Interviewer: What is the target, and where does the binder sit?

Designer: The target is a HIT family protein from Bacillales. The site is mostly loops, with a short stretch of helix, and mixes hydrophobic patches with polar and charged side chains. Every structure and binding effect we discuss is computed, not measured.

Interviewer: The target sequence is: MTSCVFCKIVEGSLPSEKIYEDEHVVAFMNIMPVTKGHVLLIPKNHRENIYDMTEEEASNLFAVAPKIANILKEEFNPAGMNLLQNNGSHADQSVFHFHLHFIPRFDETDGYSSNWNPKVEEFTQDRIKEIAVQIRNRFGQE

The starting design, a helical minibinder of 66 residues, is: NSPEERARLEAAAIIHLAIALYFGMDFEEAFELMDEEEVEYALEFLEENGLETAEEVIEEAKKRLR

This is the structural model for those sequences.
Amino acid sequence: MTSCVFCKIVEGSLPSEKIYEDEHVVAFMNIMPVTKGHVLLIPKNHRENIYDMTEEEASNLFAVAPKIANILKEEFNPAGMNLLQNNGSHADQSVFHFHLHFIPRFDETDGYSSNWNPKVEEFTQDRIKEIAVQIRNRFGQE
Amino acid sequence: NSPEERARLEAAAIIHLAIALYFGMDFEEAFELMDEEEVEYALEFLEENGLETAEEVIEEAKKRLR
Repeated sequence: MTSCVFCKIVEGSLPSEKIYEDEHVVAFMNIMPVTKGHVLLIPKNHRENIYDMTEEEASNLFAVAPKIANILKEEFNPAGMNLLQNNGSHADQSVFHFHLHFIPRFDETDGYSSNWNPKVEEFTQDRIKEIAVQIRNRFGQE
Repeated sequence: NSPEERARLEAAAIIHLAIALYFGMDFEEAFELMDEEEVEYALEFLEENGLETAEEVIEEAKKRLR
């Protein structure tokens, strides 16, 4: 593990405002938040993204996620919350250590928005059915 | 290093520096926490972007977090 910022936060050699920690995961404040209460939850083991996470690590991480989300809800009473996890540079991953964003949402002035452009003409009902078959067949090749 | 690998290393160094500065370290203290390769990328970043202050570095690093 060469130069991982989040590993250094886990070790304590780089400072952070930790808000939760157990044997498997740590959560800390994003210092460049897009909204009030923007939290990051990460595994202690270095896994670059979803493709590297083990089933056990993912389970341990997501067992904690509702607890954090409910604390943020109770403390700040946001209008909603986005949970965001990016995998790969093209999907805006900038730190290559798995991290789950908690982004409480308040109003139109939030520093976060999602931009959706549904491609309904390209992805017809028949095309979606074909893609679903391809995906289902991959599970059958285990 | 491939261009993609170099971009990842540069981003890591910039974010490391920004975190250290955010928590009150000066540049010398921040560099002491970085390995030699990270320092090289951080120095190149500062030079290429004309950055001299903690505030400038932190503001520029925001462009890397997405």

Does I15N/Y22M/F23L in the binder favour binding or disfavour it?

Designer: Disfavours it, by prediction. All three positions lie on helix 1. Originally I15 rests against target V5, Y22 against target I31, and F23 across target P15, S16, E17 and I31. The candidate has no reliable pose, so lost hydrophobic packing is only a plausible cause.

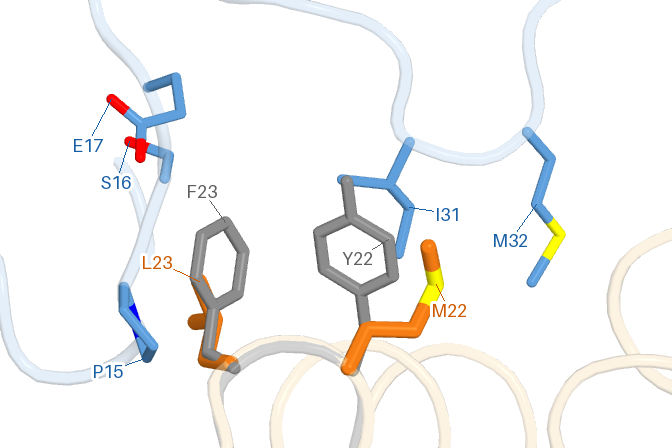
F23L and Y22M are overlaid on the earlier pose near target P15, E17 and I31, with old side chains gray, new ones orange and target residues blue. Each close-up shows one of several predicted models, with close polar atoms joined by dashes; the discussion ignores those that don't recur across predictions.

Interviewer: Does R8I/L33F/R64T retain less affinity than the starting design?

Designer: Yes, far less is predicted. Binder R8 forms a salt bridge with target E48 and leans on target F96, L33 grazes the target from helix 2, and R64 has a backbone hydrogen bond with target S94. Isoleucine cannot keep the salt bridge, but without a dependable pose I can't assign blame.

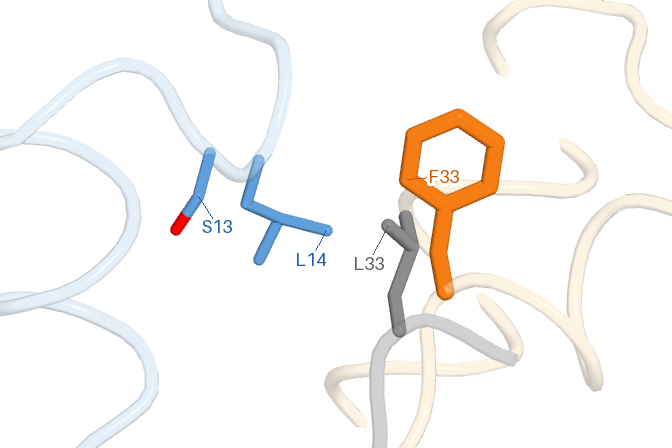
L33F is shown beside target S13 and L14.

Interviewer: Does F23S/E38M bind less well?

Designer: Yes, less well in the model. Serine keeps only target P15 from the patch the ring covers. On helix 3, methionine still touches target S3 but loses the salt bridge to target K8. Either loss could matter.

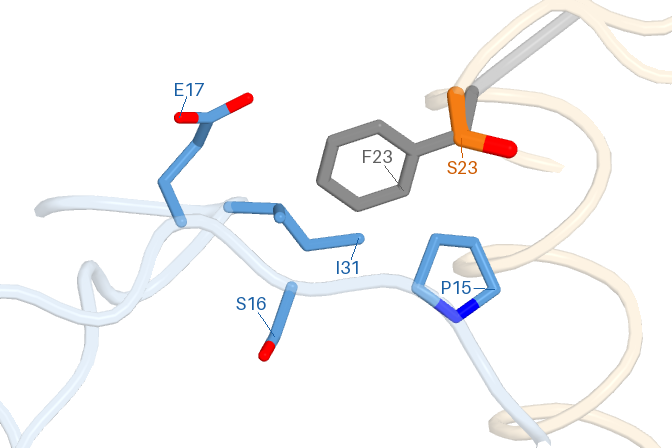
F23S is shown with target P15, S16, E17 and I31.

Interviewer: Does L33V alone favour binding or disfavour it?

Designer: It is predicted to disfavour it. Leucine brushes target K8, S13 and L14, while the shorter valine brushes only K8. Reach may matter, though such faint contacts hardly explain the result.

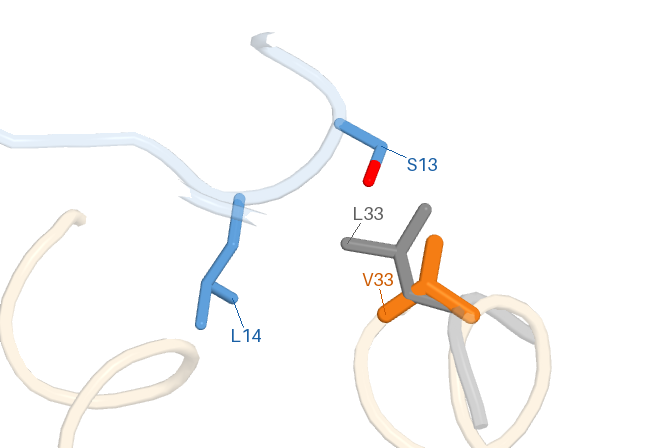
L33V is shown near target S13 and L14.

Interviewer: Does F23L/L65M retain less affinity?

Designer: Yes, far less, as computed. Binder F23 loses its ring, and L65, in the tail against target M32, becomes a more flexible residue. Both could loosen the packing, but the candidate can't be placed with confidence.

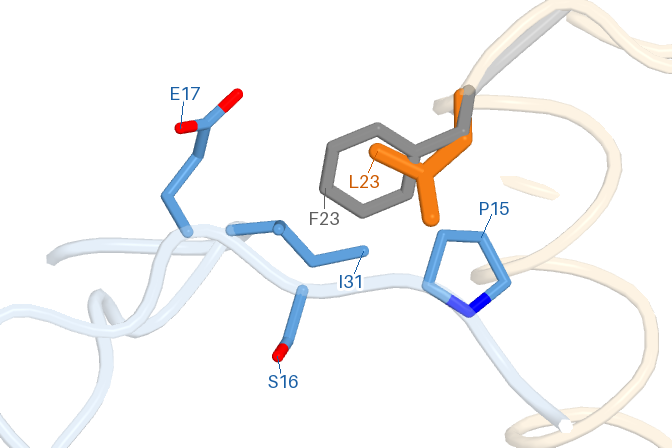
F23L is overlaid on the earlier pose beside target P15, S16, E17 and I31.

Interviewer: Does R8I/F23M/E38Q bind less well?

Designer: Yes, predicted binding is much weaker. This removes the charges that pair with target E48 and K8, along with the ring over target P15. Those are reasonable suspects, although no trustworthy pose shows what replaces them.

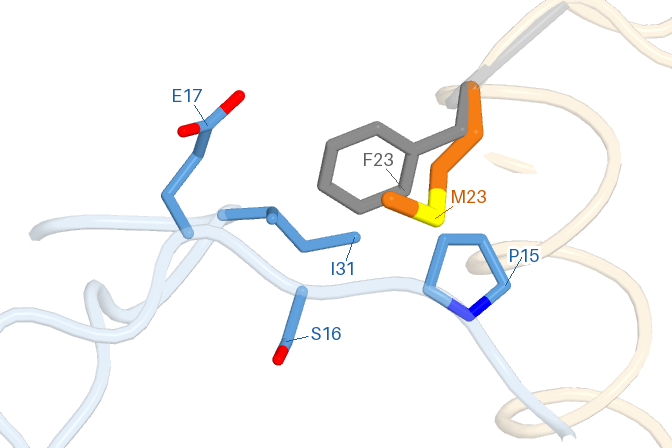
F23M is overlaid on the earlier pose near target P15, S16, E17 and I31.

Interviewer: Is I15S/H16D/A61M favourable or unfavourable?

Designer: Unfavourable, the model says. Binder H16 lies against target V5, K8 and L14 and hydrogen bonds to that lysine, while A61 on helix 4 meets target M32. Serine and aspartate may cover target V5 poorly, but the new arrangement is uncertain.

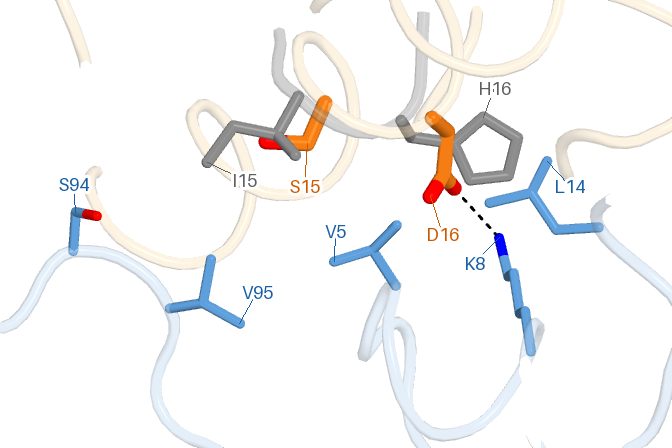
H16D and I15S are shown with target V5, K8, L14 and V95.

Interviewer: Does H16R/Y22P/F23I retain less affinity?

Designer: Yes, the expected loss is large. Arginine brings positive charge near target K8, proline tends to disrupt a helix, and both rings that meet target I31 disappear. With no settled pose, these are inferences from chemistry.

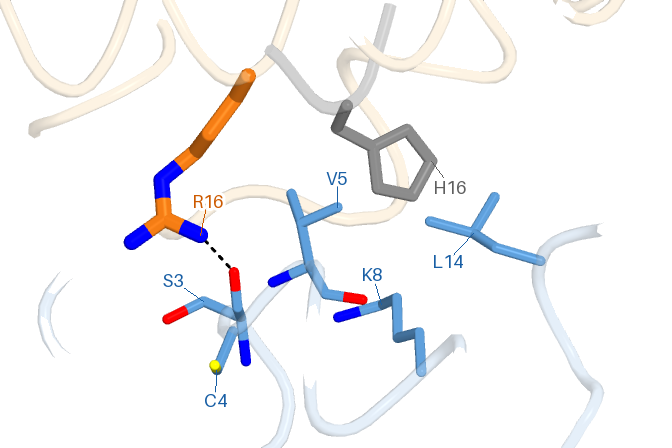
H16R is shown near target V5, K8 and L14.

Interviewer: Does H16W/F23L bind less well?

Designer: Yes, less well by prediction, and again the pose is unresolved. Tryptophan may crowd the space histidine fills by target K8, or leucine may cover too little around target P15. The starting design remains the best design so far.

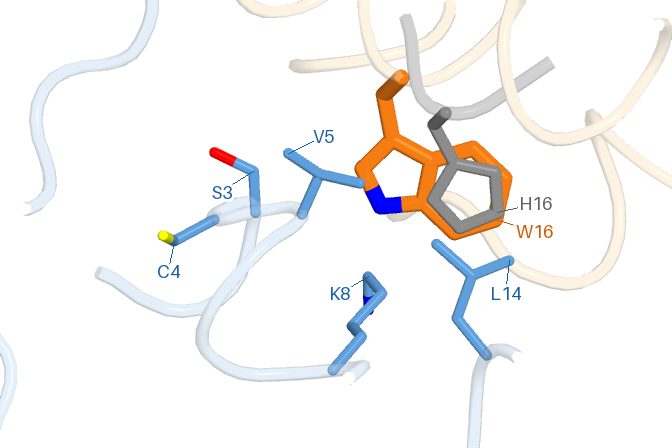
H16W is shown beside target V5, K8 and L14.

Interviewer: Does R8N/I58M/L65I favour binding or disfavour it?

Designer: Neither, it seems from the prediction, so it isn't carried forward. Binder N8 keeps target F96 but loses the salt bridge, and binder E38 slips off target S3. Binder M58 engages target M32, which I58 only skims, and I65 stays against it too. Gains and losses may cancel.

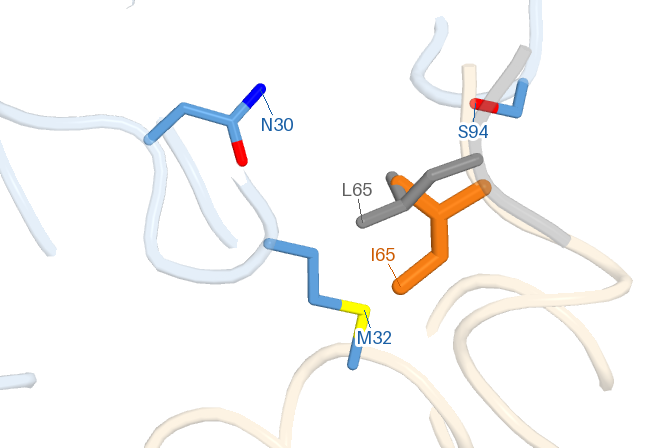
L65I is shown with target N30, M32 and S94.

Interviewer: Does R64Y retain less affinity?

Designer: No, it is predicted to hold more, and it is kept. At the end of helix 4, both residues make the same backbone hydrogen bond with target S94. The gain belongs to this substitution, but the contacts don't explain it.

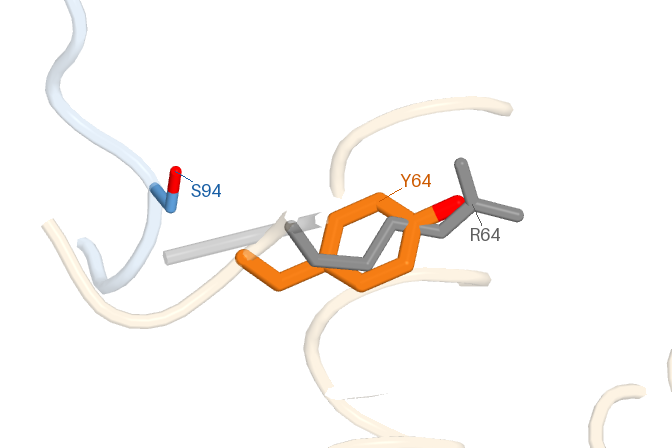
R64Y is shown beside target S94.

Interviewer: Does adding L9A/I15M/L65F make it bind less well?

Designer: No, it binds better in the model, and all three carry forward. Binder M15 keeps target V5 and also reaches V95, while binder F65 adds target I31 to M32. Binder position 9 has no lasting contact either way, and H16 loses its hold on target V5. Broader hydrophobic coverage probably helps, though no substitution is isolated.

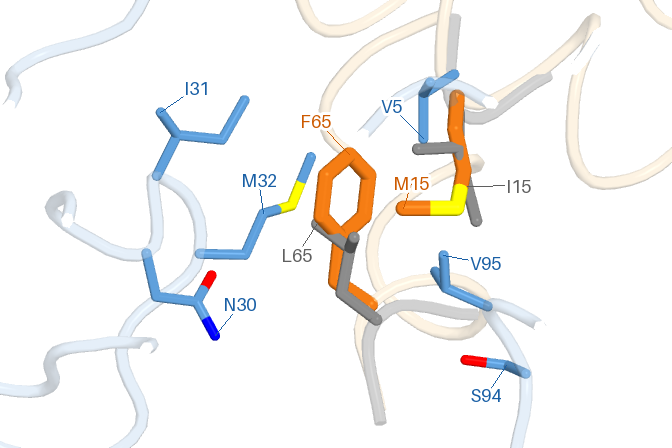
L65F and I15M are shown with target V5, I31, M32 and V95.

Interviewer: Does I19Y/F23D favour binding or disfavour it?

Designer: It strongly disfavours predicted binding. On helix 1, I19 touches target V5 and L14, whereas tyrosine reaches target F6, I9, L14 and I31. But aspartate keeps only target P15, and binder M25 loses its contact with that proline. I suspect replacing the ring with a negative charge near target E17 outweighs anything tyrosine adds, though tyrosine could itself fit badly.

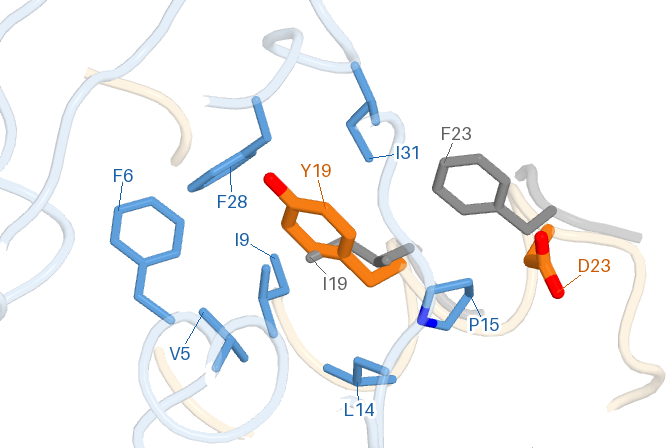
I19Y and F23D are shown among target F6, I9, L14, P15 and I31.

Interviewer: Does H16N/F65R retain less affinity than the best design so far?

Designer: Yes, less is expected. Asparagine touches target V5 and L14 but lacks histidine's hydrogen bond to target K8. Arginine keeps target M32 and loses I31. Binder M15 also leaves target V95, while binder L33 gains a backbone hydrogen bond with target K8, which apparently doesn't make up for the losses.

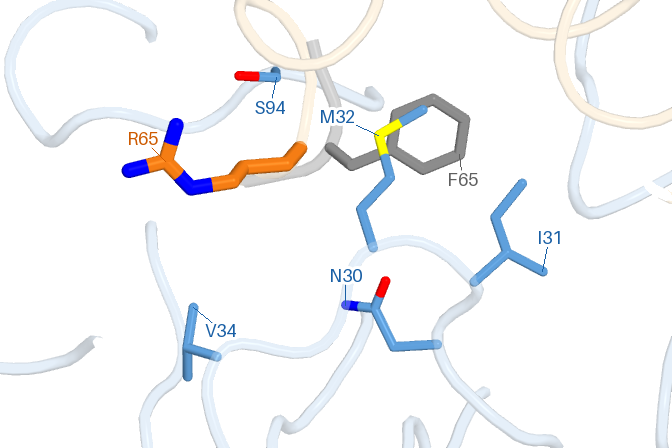
F65R is shown near target N30, I31 and M32.

Interviewer: Does N1M/H16M/E38D bind less well?

Designer: No, it is computed to bind better, and it becomes the best design so far. Binder M16 lies along target S3, V5 and K8 without histidine's hydrogen bond. Binder D38 trades the salt bridge with target K8 for a hydrogen bond to target S3. Position 1 has no stable contact before or after. Those polar links to the lysine therefore seem replaceable, at least in this combination.

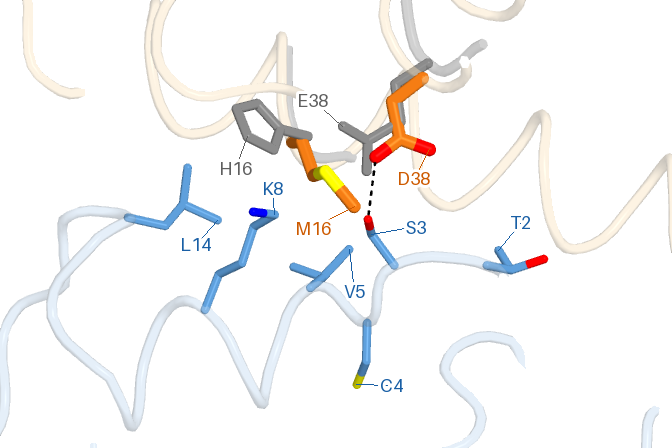
H16M and E38D are shown with target S3, V5, K8 and L14.

Interviewer: From there, does M16N favour binding or disfavour it?

Designer: Disfavours it, in the prediction, so methionine stays. Asparagine restores a hydrogen bond to target K8 and touches target L14, but gives up methionine's packing along target S3, V5 and K8. This single change suggests that nonpolar coverage is worth more here than a hydrogen bond, which must compete with water.

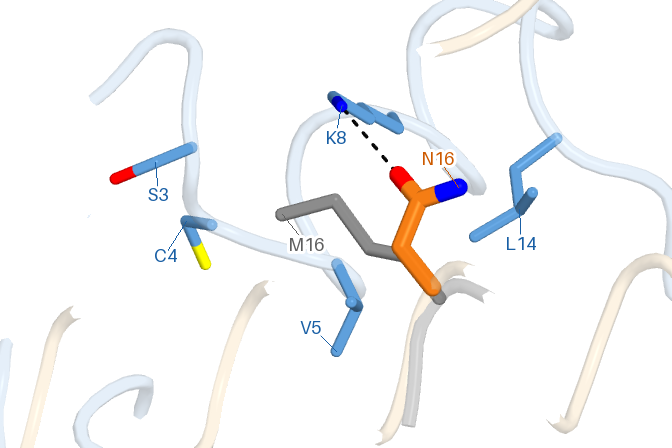
M16N is shown beside target S3, V5, K8 and L14.

Interviewer: Does Y41T/I58L retain less affinity?

Designer: No, it holds more predicted affinity, and both are kept. Binder position 41, on helix 3, has no persistent contact as either residue. Leucine meets target M32 just as isoleucine does by this stage, and binder F65 gains a backbone hydrogen bond with target N30. Helix 4 and the tail may settle better, but I can't credit either substitution alone.

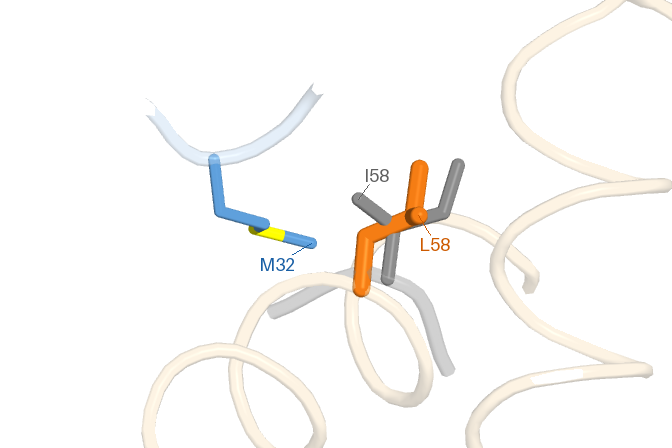
I58L is shown against target M32.

Interviewer: Does F23R/M25L bind less well?

Designer: Yes, less well as modelled. Arginine touches target P15 and forms a salt bridge with target E17, but loses target S16 and I31. In the following loop, leucine fails to keep methionine's contact with target P15, though binder L33 now rests on target L14. The new charge pair seems a poor exchange for the lost packing.

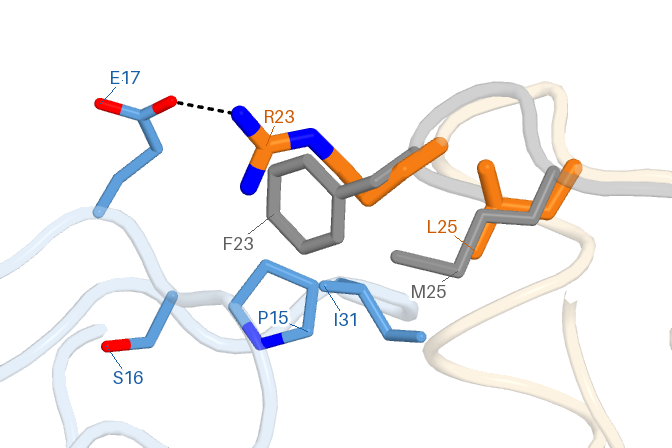
F23R and M25L are shown with target P15, S16, E17 and I31.

Interviewer: Which design is best overall?

Designer: The one carrying N1M/L9A/I15M/H16M/E38D/Y41T/I58L/R64Y/L65F. It is predicted to bind far better than the start, with a confidently modelled interface. Its sequence is: MSPEERARAEAAAIMMLAIALYFGMDFEEAFELMDEEDVETALEFLEENGLETAEEVLEEAKKYFR

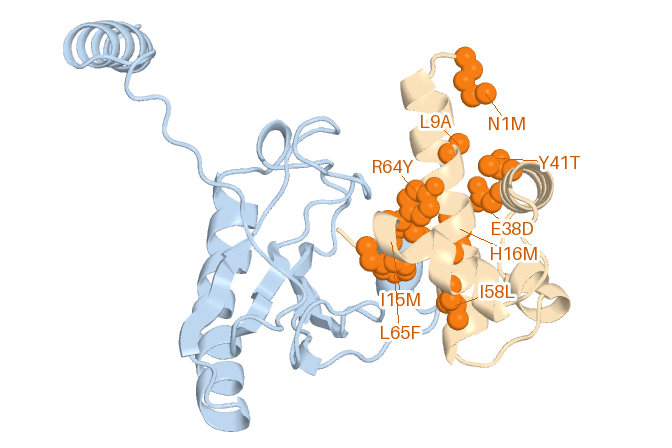
The final complex is shown with the target pale blue, the binder pale orange and side chains that differ from the start as orange spheres.

Interviewer: What does this target want from a binder?

Designer: The predictions favour a broad hydrophobic face on helix 1. Flexible methionines suit binder positions 15 and 16, the first spanning target V5 and V95 and the second lying along target S3, V5, K8 and L14. Binder I19, Y22, F23 and nearby M25 cover the patch around target P15 and I31.

They also favour surrounding target M32 with binder L58, K62 and an aromatic F65, with tyrosine at position 64. Polar contacts complete the modelled interface: binder R8 pairs with target E48, binder R66 with target D92, and binder D35 and D38 hydrogen bond to target S3.

Interviewer: And what should a designer avoid?

Designer: The predictions argue against replacing binder F23. Every candidate that does so fares worse, though each carries other substitutions too. Single changes count against valine at binder position 33 and against asparagine in place of M16. Across these candidates, predicted binding generally favours keeping broad nonpolar packing over trading it for an extra hydrogen bond or salt bridge.